Nanobody changes against a DksA/TraR zinc finger protein

A phenylalanine on a helix, with arginines on the neighbouring turns, marked the site on this target, a DksA/TraR C4-type zinc finger domain-containing protein from Candidatus Moranbacteria. The binder was a 121-residue nanobody. All structures and outcomes here were computed, and none was measured.

Target sequence: MINQEFLERMQSNLNFRKKSKMNIMKKGGDQALSHSYQDIRRIDFALMRMKQKQYGLCTNCGCIIEEARLEIIPETPFCSDCAKAIECH

Starting nanobody: QVQLVETGGGLVQPGGSLRLSCAASGFTISDHLMGWARQVPGKGLEWVSYINRRGNTFYQDSVKGRFTISRDNAKSTVYLQMNSLKPEDTAVYYCATVGVSKDTGYYEFSWGQGTQVTVSS

In silico complex, binder last:
């Protein structure tokens, strides 16, 4: 399972990114609004999973998501294998 | 084409129940993550519940024990049974599934048009 220190780092990253995306949305640009909306959806889902103690488990297969993958994409709900399968379909 | 159509919303008294339905077409729902989100008036979108390919379910803390997500693969339909409804559950409820954006190659959630749920005396 994900240790607490790693979890706190990922949560801090997501919260920071959400604040940045919300600030962009306040500026109101059409392109910025579209990209920020999608990012906020992904971030909120990850934050909800942290509250539910489900963060780090692949929503598709139930396996543990690799920590290296979470370092790069903290908001991902998929392990490498499931992400590849969804992207190829 | 992926299409999601929500039905079952309406006006209900506090403590009442509603069952939302999401009719899906253009894909096999048992191969996808399916979920429900809601948008409370004047506030942003929040996740309510989801069900994964294996049938495991997850819920936001504020709805645990009151809401139940389920699916009927033969009817290509996802349900949200909402019991013990409270005024704070008032929102537009959206059904969602995972899609891949052609522009970015990353996953994105696809949404239906939503169904209004109003909990009021």
């Amino acid at each position: 399972m994900i240790n607490q220190e790693f979890l706190e780092r990922m949560q801090s990253n997501l919260n920071f990114r959400k604040k940045s995306k919300m600030n962009i949305m306040k500026k109101g640009g059409d392109q910025a609004l579209s990209h920020s909306y999608q990012d906020i959806r992904r971030i909120d889902f990850a934050l909800m999973r942290m509250k539910q103690k489900q963060y780090g488990l692949c929503t598709n297969c139930g396996c543990i998501i690799e920590e290296a993958r979470l370092e790069i994409i903290p908001e991902t709900p998929f392990c490498s294998d499931c992400a590849k399968a969804i992207e190829c379909h | 084409q992926v299409q999601l159509v929500e039905t079952g919303g309406g006006l209900v008294q506090p403590g009442g129940s509603l069952r939302l339905s999401c009719a899906a077409s253009g894909f096999t729902i048992s191969d996808h993550l399916m979920g429900w989100a809601r948008q409370v008036p004047g506030k942003g979108l929040e996740w309510v519940s989801y069900i994964n390919r294996r049938g495991n379910t997850f819920y936001q803390d504020s709805v645990k024990g009151r809401f139940t997500i389920s699916r009927d693969n033969a009817k290509s339909t996802v349900y949200l049974q909402m019991n013990s409804l409270k005024p704070e559950d008032t929102a537009v409820y959206y059904c969602a599934t995972v899609g891949v954006s052609k522009d970015t190659g990353y996953y994105e959630f696809s949404w239906g048009q939503g169904t209004q749920v109003t909990v009021s005396s």

Numbering runs sequentially along each chain, not by an antibody scheme. Each variant was compared with the working design, the best one up to that point.

The first variant was Y50D, in CDR2. The binder's tyrosine had lain against target F45 and T59 and hydrogen-bonded to R49. The predicted effect on affinity was detrimental. No reliable pose emerged. Aspartate could in principle pair with R49, but it probably left the hydrophobic face of F45 poorly covered.

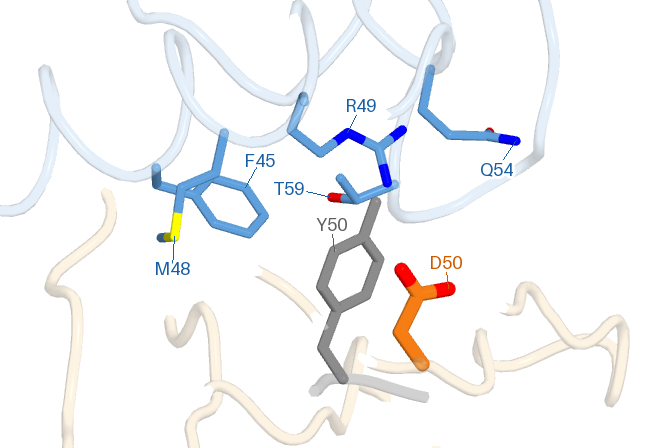
Y50D near target F45, R49 and T59, with the old side chain gray, the new one orange and target residues blue. Dashes in these pictures mark polar contacts in a single prediction; the description keeps to bonds found in a majority of the models.

L33V/R53L altered CDR1 and CDR2 together. Binder L33 had touched target F45 and T59, and binder R53 had touched N60. The prediction was essentially no change in affinity, so the working design stayed. Valine met target T59, N60 and F78, while leucine reached I86 and hydrogen-bonded through its backbone to N60. Binder D31 and V100 picked up target H89 and E87, but binder N52 lost T59 and R54 lost its packing on C61. Gains and losses apparently cancelled.

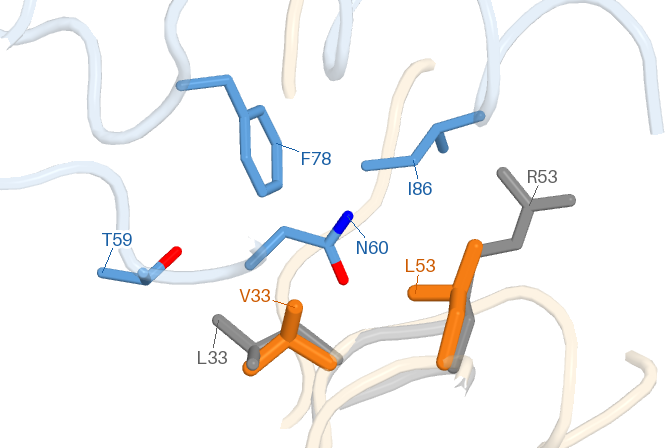
L33V/R53L near target T59, N60, F78 and I86, with the old binder laid onto the new pose.

Y50S put a small hydroxyl side chain in place of the ring that met target F45, T59 and R49. With this change the modelled complex weakened, and its geometry was uncertain. Serine can hydrogen-bond, but was presumably too short to reach R49 or cover F45.

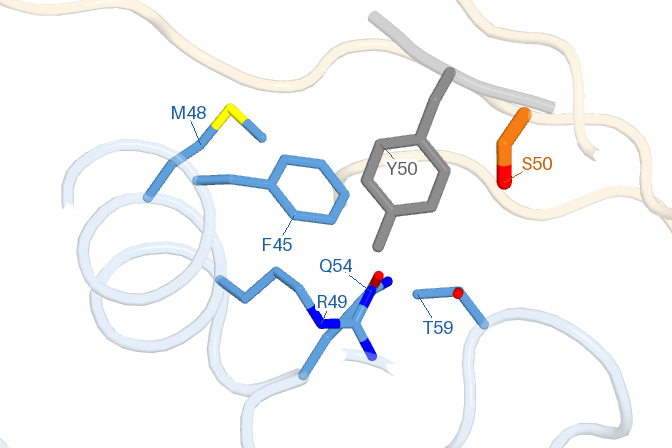
Y50S beside target F45, R49 and T59.

Y50I/R54H replaced the same tyrosine along with binder R54, which had rested on target C61 and hydrogen-bonded to its backbone. In short, worse binding was predicted. The binder could not be placed with confidence. Isoleucine offers grease without a flat ring or hydroxyl, which may have mattered, though the two changes could not be separated.

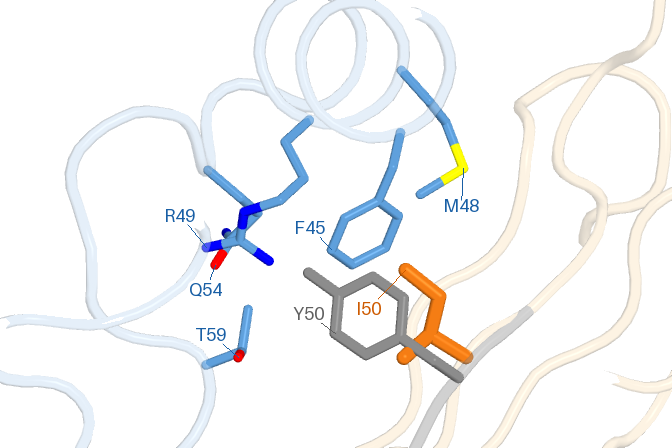
Y50I, from Y50I/R54H, beside target F45, R49 and T59.

R54E/Y107L reversed the charge beside target C61 and changed a CDR3 tyrosine. Binder Y107 had contacted target R42, T76, P77 and F78, bonding through its backbone to R42 and through its side chain to the E75 backbone. Against the working design, the pair was computed to be worse. There was no dependable pose. Leucine may have filled the ring's space poorly, but the glutamate could also have been responsible.

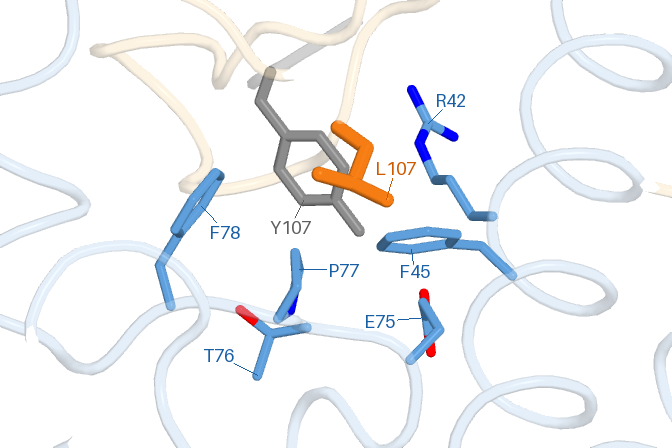
Y107L, from R54E/Y107L, among target R42, E75, T76, P77 and F78.

G105N added a side chain to a CDR3 glycine that had only grazed target E87. Introducing it left predicted affinity about the same, and it was not kept. The position may have been too peripheral to matter, although an uncertain pose made that reading tentative.

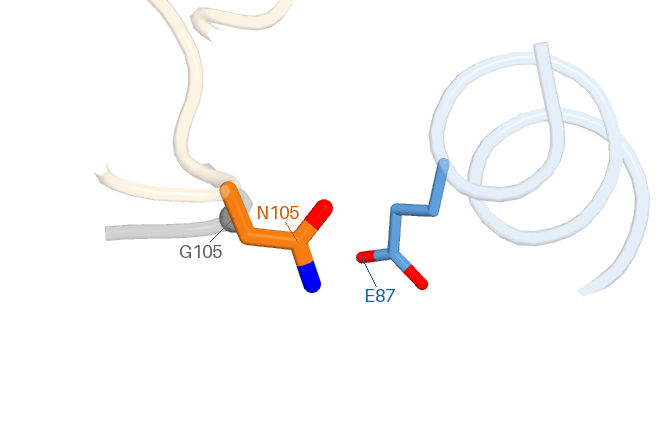
G105N next to target E87.

Y50R exchanged the tyrosine on target F45, T59 and R49 for a long, positively charged side chain. The expected effect on affinity was unfavorable. No trustworthy pose was found. The loss of the ring was a plausible cause, perhaps compounded by repulsion from target R49.

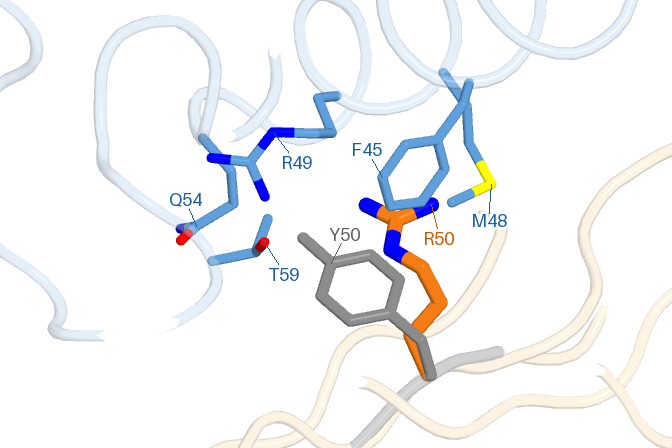
Y50R near target F45, R49 and T59, with the variant laid onto the earlier design's pose.

Y50H/F109K changed both that tyrosine and CDR3's F109, another ring in contact with target F45. The predicted outcome was a loss of affinity. The binding arrangement was unresolved. Histidine is smaller and more polar than tyrosine, and lysine would bring positive charge to an arginine-rich helix, so either could have contributed.

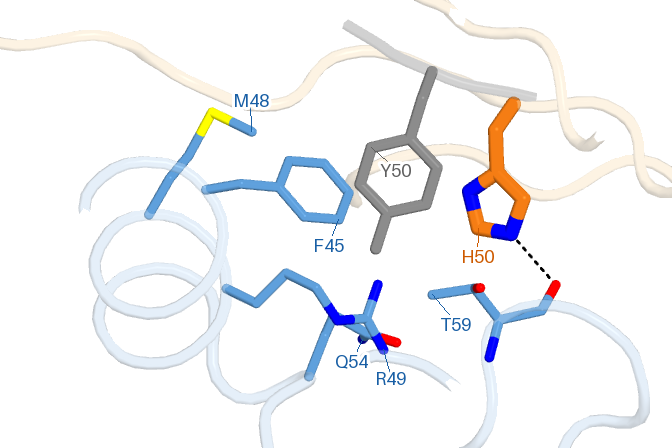
Y50H, from Y50H/F109K, beside target F45, R49 and T59.

F58K replaced a CDR2 phenylalanine that had leaned on target Q54. Owing to this change, the complex was predicted to weaken. The model gave no firm placement. A flexible, charged lysine perhaps made a poorer packing surface than a nonpolar side chain.

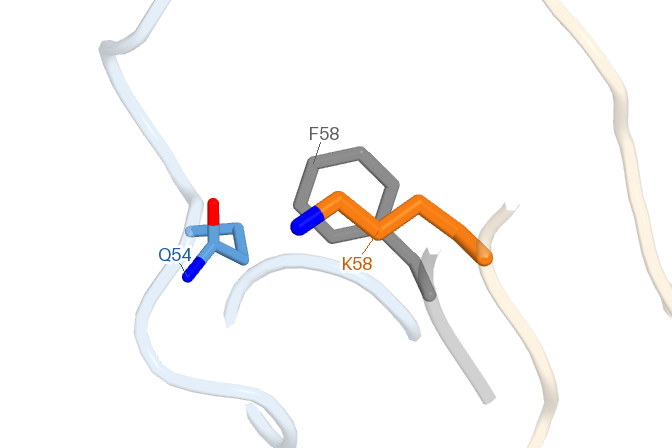
F58K next to target Q54.

F58I put a branched aliphatic residue in place of the same ring on target Q54. The short version was far better predicted binding, and this became the working design. Isoleucine touched both target Q52 and Q54. Binder framework W47 gained a hydrogen bond to the target R41 backbone, while binder Y50 lost its bond to R49. A compact nonpolar side chain probably let this face settle more comfortably against the helix. The result also suggested that Y50's value went beyond its hydrogen bond.

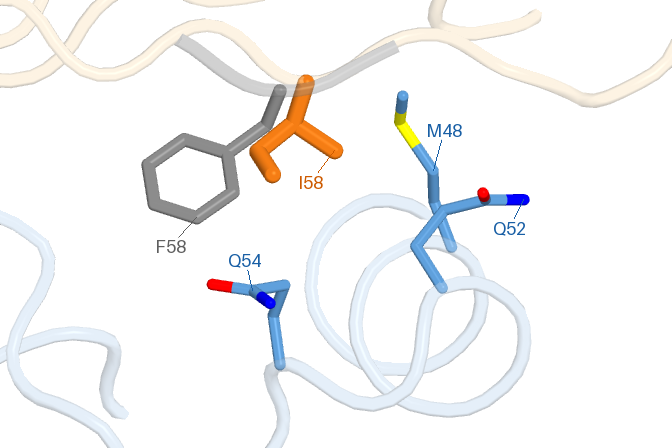
F58I among target M48, Q52 and Q54.

V98Y enlarged a CDR3 valine that had sat against target F78. Compared with the working design, now carrying F58I, it was predicted to be far worse. No credible pose remained. Tyrosine probably needed more room than the space beside F78 allowed.

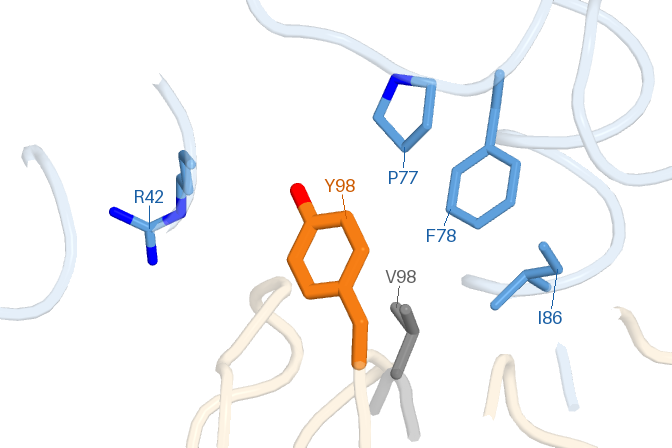
V98Y near target R42, P77, F78 and I86.

F109L changed a binder residue that, in the working design, lay across target R41, R42 and F45 and hydrogen-bonded through its backbone to Q38. Introducing leucine sharply decreased predicted affinity. The pose was uncertain, but hydrophobicity alone seemed insufficient. A flat ring can lie against both arginine side chains and another ring in a way that leucine cannot.

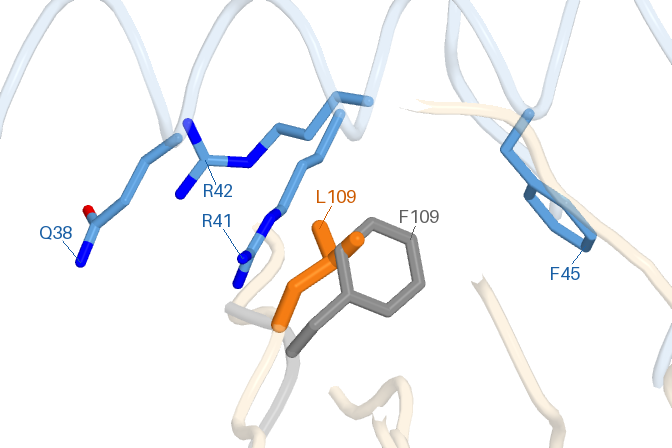
F109L among target Q38, R41, R42 and F45.

Y107D replaced the tyrosine then contacting target R42, P77 and F78, with hydrogen bonds to R42 and the E75 backbone. The computed effect on affinity was strongly detrimental. No convincing pose resulted. Any attraction to R42 presumably failed to repay the lost ring surface, and target E75 may have repelled the new charge.

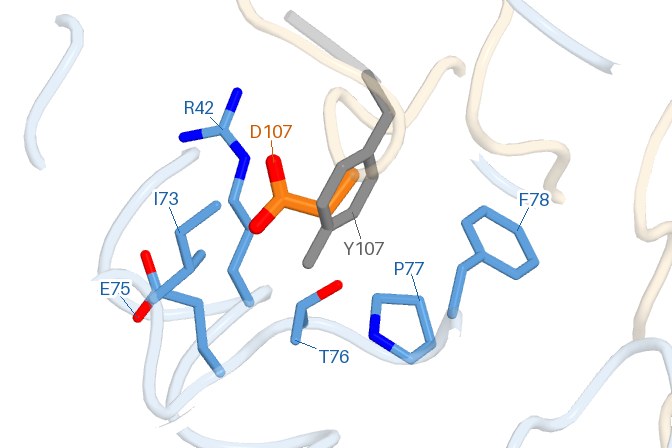
Y107D among target R42, E75, P77 and F78.

Y106M/F109S changed binder Y106, which had touched target R42 and hydrogen-bonded to E75, together with the F109 ring over R41, R42 and F45. A large loss of affinity was predicted. The binder's position was ill-defined. Since F109L alone had been costly, serine could plausibly account for this, leaving the importance of Y106 open.

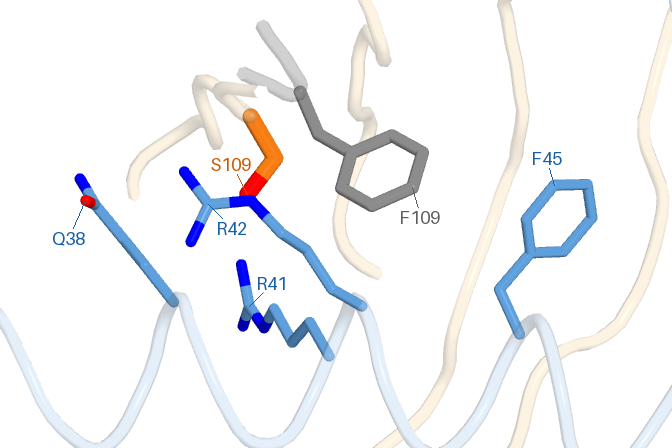
F109S, from Y106M/F109S, among target Q38, R41, R42 and F45.

L33Y placed an aromatic ring where the binder's CDR1 leucine had met target F45 and T59. The modelled complex weakened greatly as a result, with no reliable pose. Valine had been tolerated here alongside R53L, so excess bulk was the likelier problem.

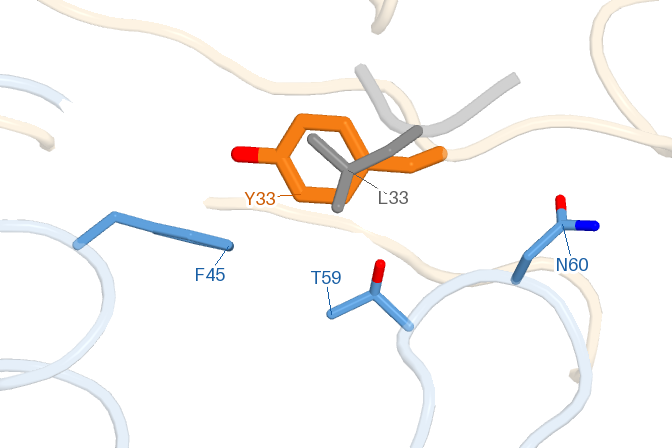
L33Y near target F45, T59 and N60.

R54N shortened and neutralized the binder arginine that had packed against target C61 and bonded to its backbone. In brief, better binding was predicted, and the change joined F58I in the working design. Asparagine only brushed target T59, N60 and G62. However, binder R53 gained a backbone-to-backbone hydrogen bond with T59, and binder Y50 regained its bond to R49. The benefit was probably indirect, through a better seating of CDR2. The earlier histidine and glutamate had come with other changes, so they did not show that arginine was needed.

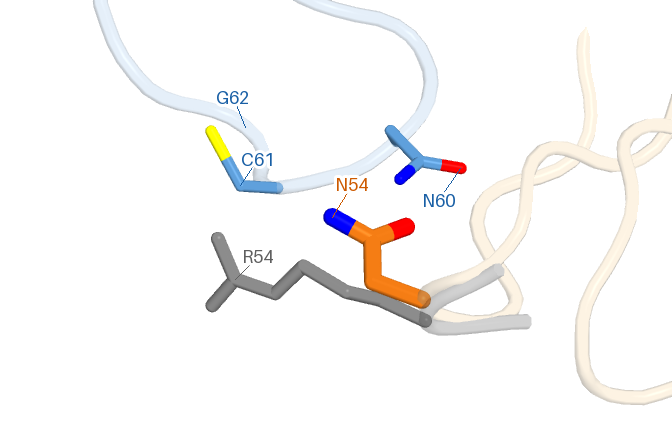
R54N beside target N60, C61 and G62.

N52Y enlarged a CDR2 asparagine that had rested on target T59. Relative to the working design, the prediction was far worse. Tyrosine kept the T59 contact and hydrogen-bonded to target R49 and Q54, and the backbone of binder Y59 gained a bond to Q52. Yet the Y50 and R53 bonds that had arrived with R54N both disappeared. The bulky ring may have displaced CDR2 and competed with Y50 for R49, so its new bonds came at too high a price.

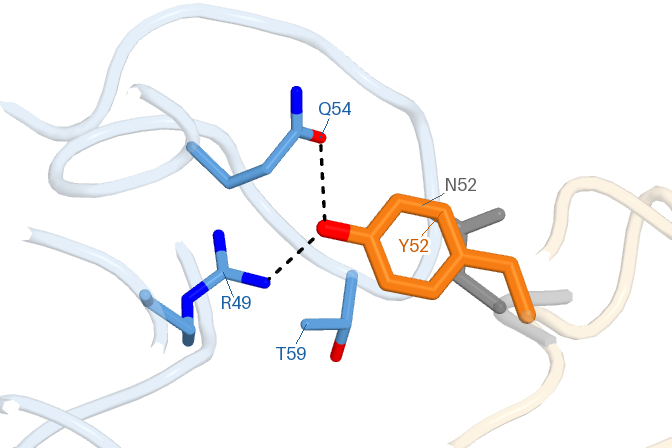
N52Y among target R49, Q54 and T59.

N52D/Y107W changed that asparagine on target T59 and the CDR3 tyrosine on R42, P77 and F78. Introducing the pair increased predicted affinity, and both were carried forward. Aspartate still touched T59, and tryptophan kept the same partners, including the backbone hydrogen bond to R42, so the contacts did not explain the gain. A broader ring may have covered the patch better, or the small acid may have suited nearby target R49. Neither change was tested alone.

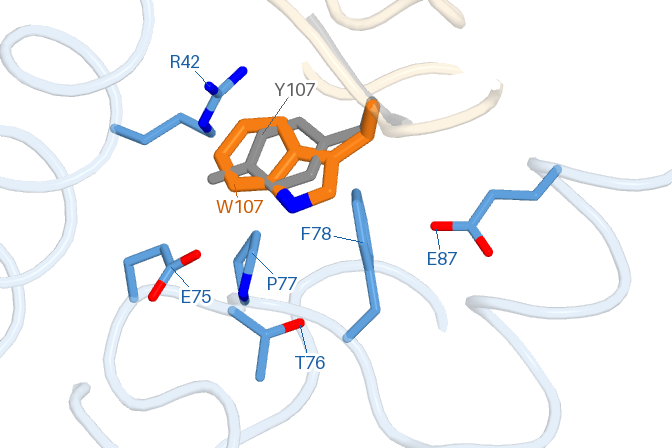
Y107W, from N52D/Y107W, among target R42, E75, P77 and F78.

The best design overall was N52D/R54N/F58I/Y107W. It was predicted to bind far better than the starting nanobody, with a confidently modelled interface.

Final nanobody: QVQLVETGGGLVQPGGSLRLSCAASGFTISDHLMGWARQVPGKGLEWVSYIDRNGNTIYQDSVKGRFTISRDNAKSTVYLQMNSLKPEDTAVYYCATVGVSKDTGYWEFSWGQGTQVTVSS

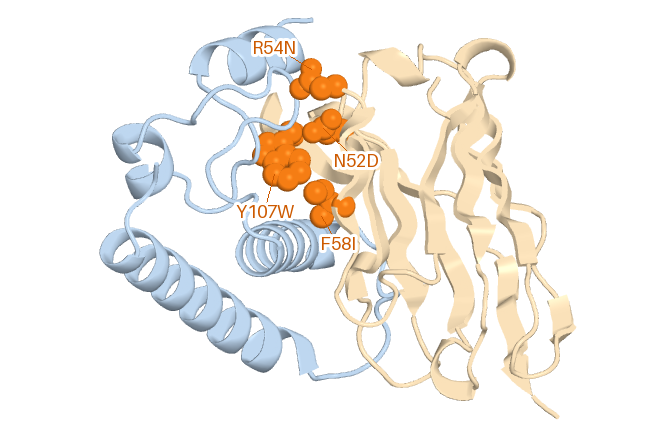
The whole final complex, with the target pale blue, the binder pale orange and side chains that differ from the start as orange spheres.

The predictions favored a binder that surrounded target F45 and the neighbouring arginines with aromatic side chains. Binder Y50 covered F45, M48 and R49, and F109 covered R41, R42 and F45. Every variant replacing either fared worse. Framework W47 also lay along this helix, though it was never varied. Position 107 favored a large ring against target R42, P77 and F78, with tryptophan in the best design.

Around those rings, the predictions favored modest side chains: aliphatic residues at binder 33 and 98, facing target F45 and F78 respectively, and isoleucine at 58 against target Q52 and Q54. Small polar residues at binder 52 and 54 suited the target loop from T59 to G62. The changes to avoid were tyrosine at 33, 52 or 98, lysine at 58, and trading the rings at 50, 107 or 109 for smaller or charged side chains, even where an opposite charge lay nearby.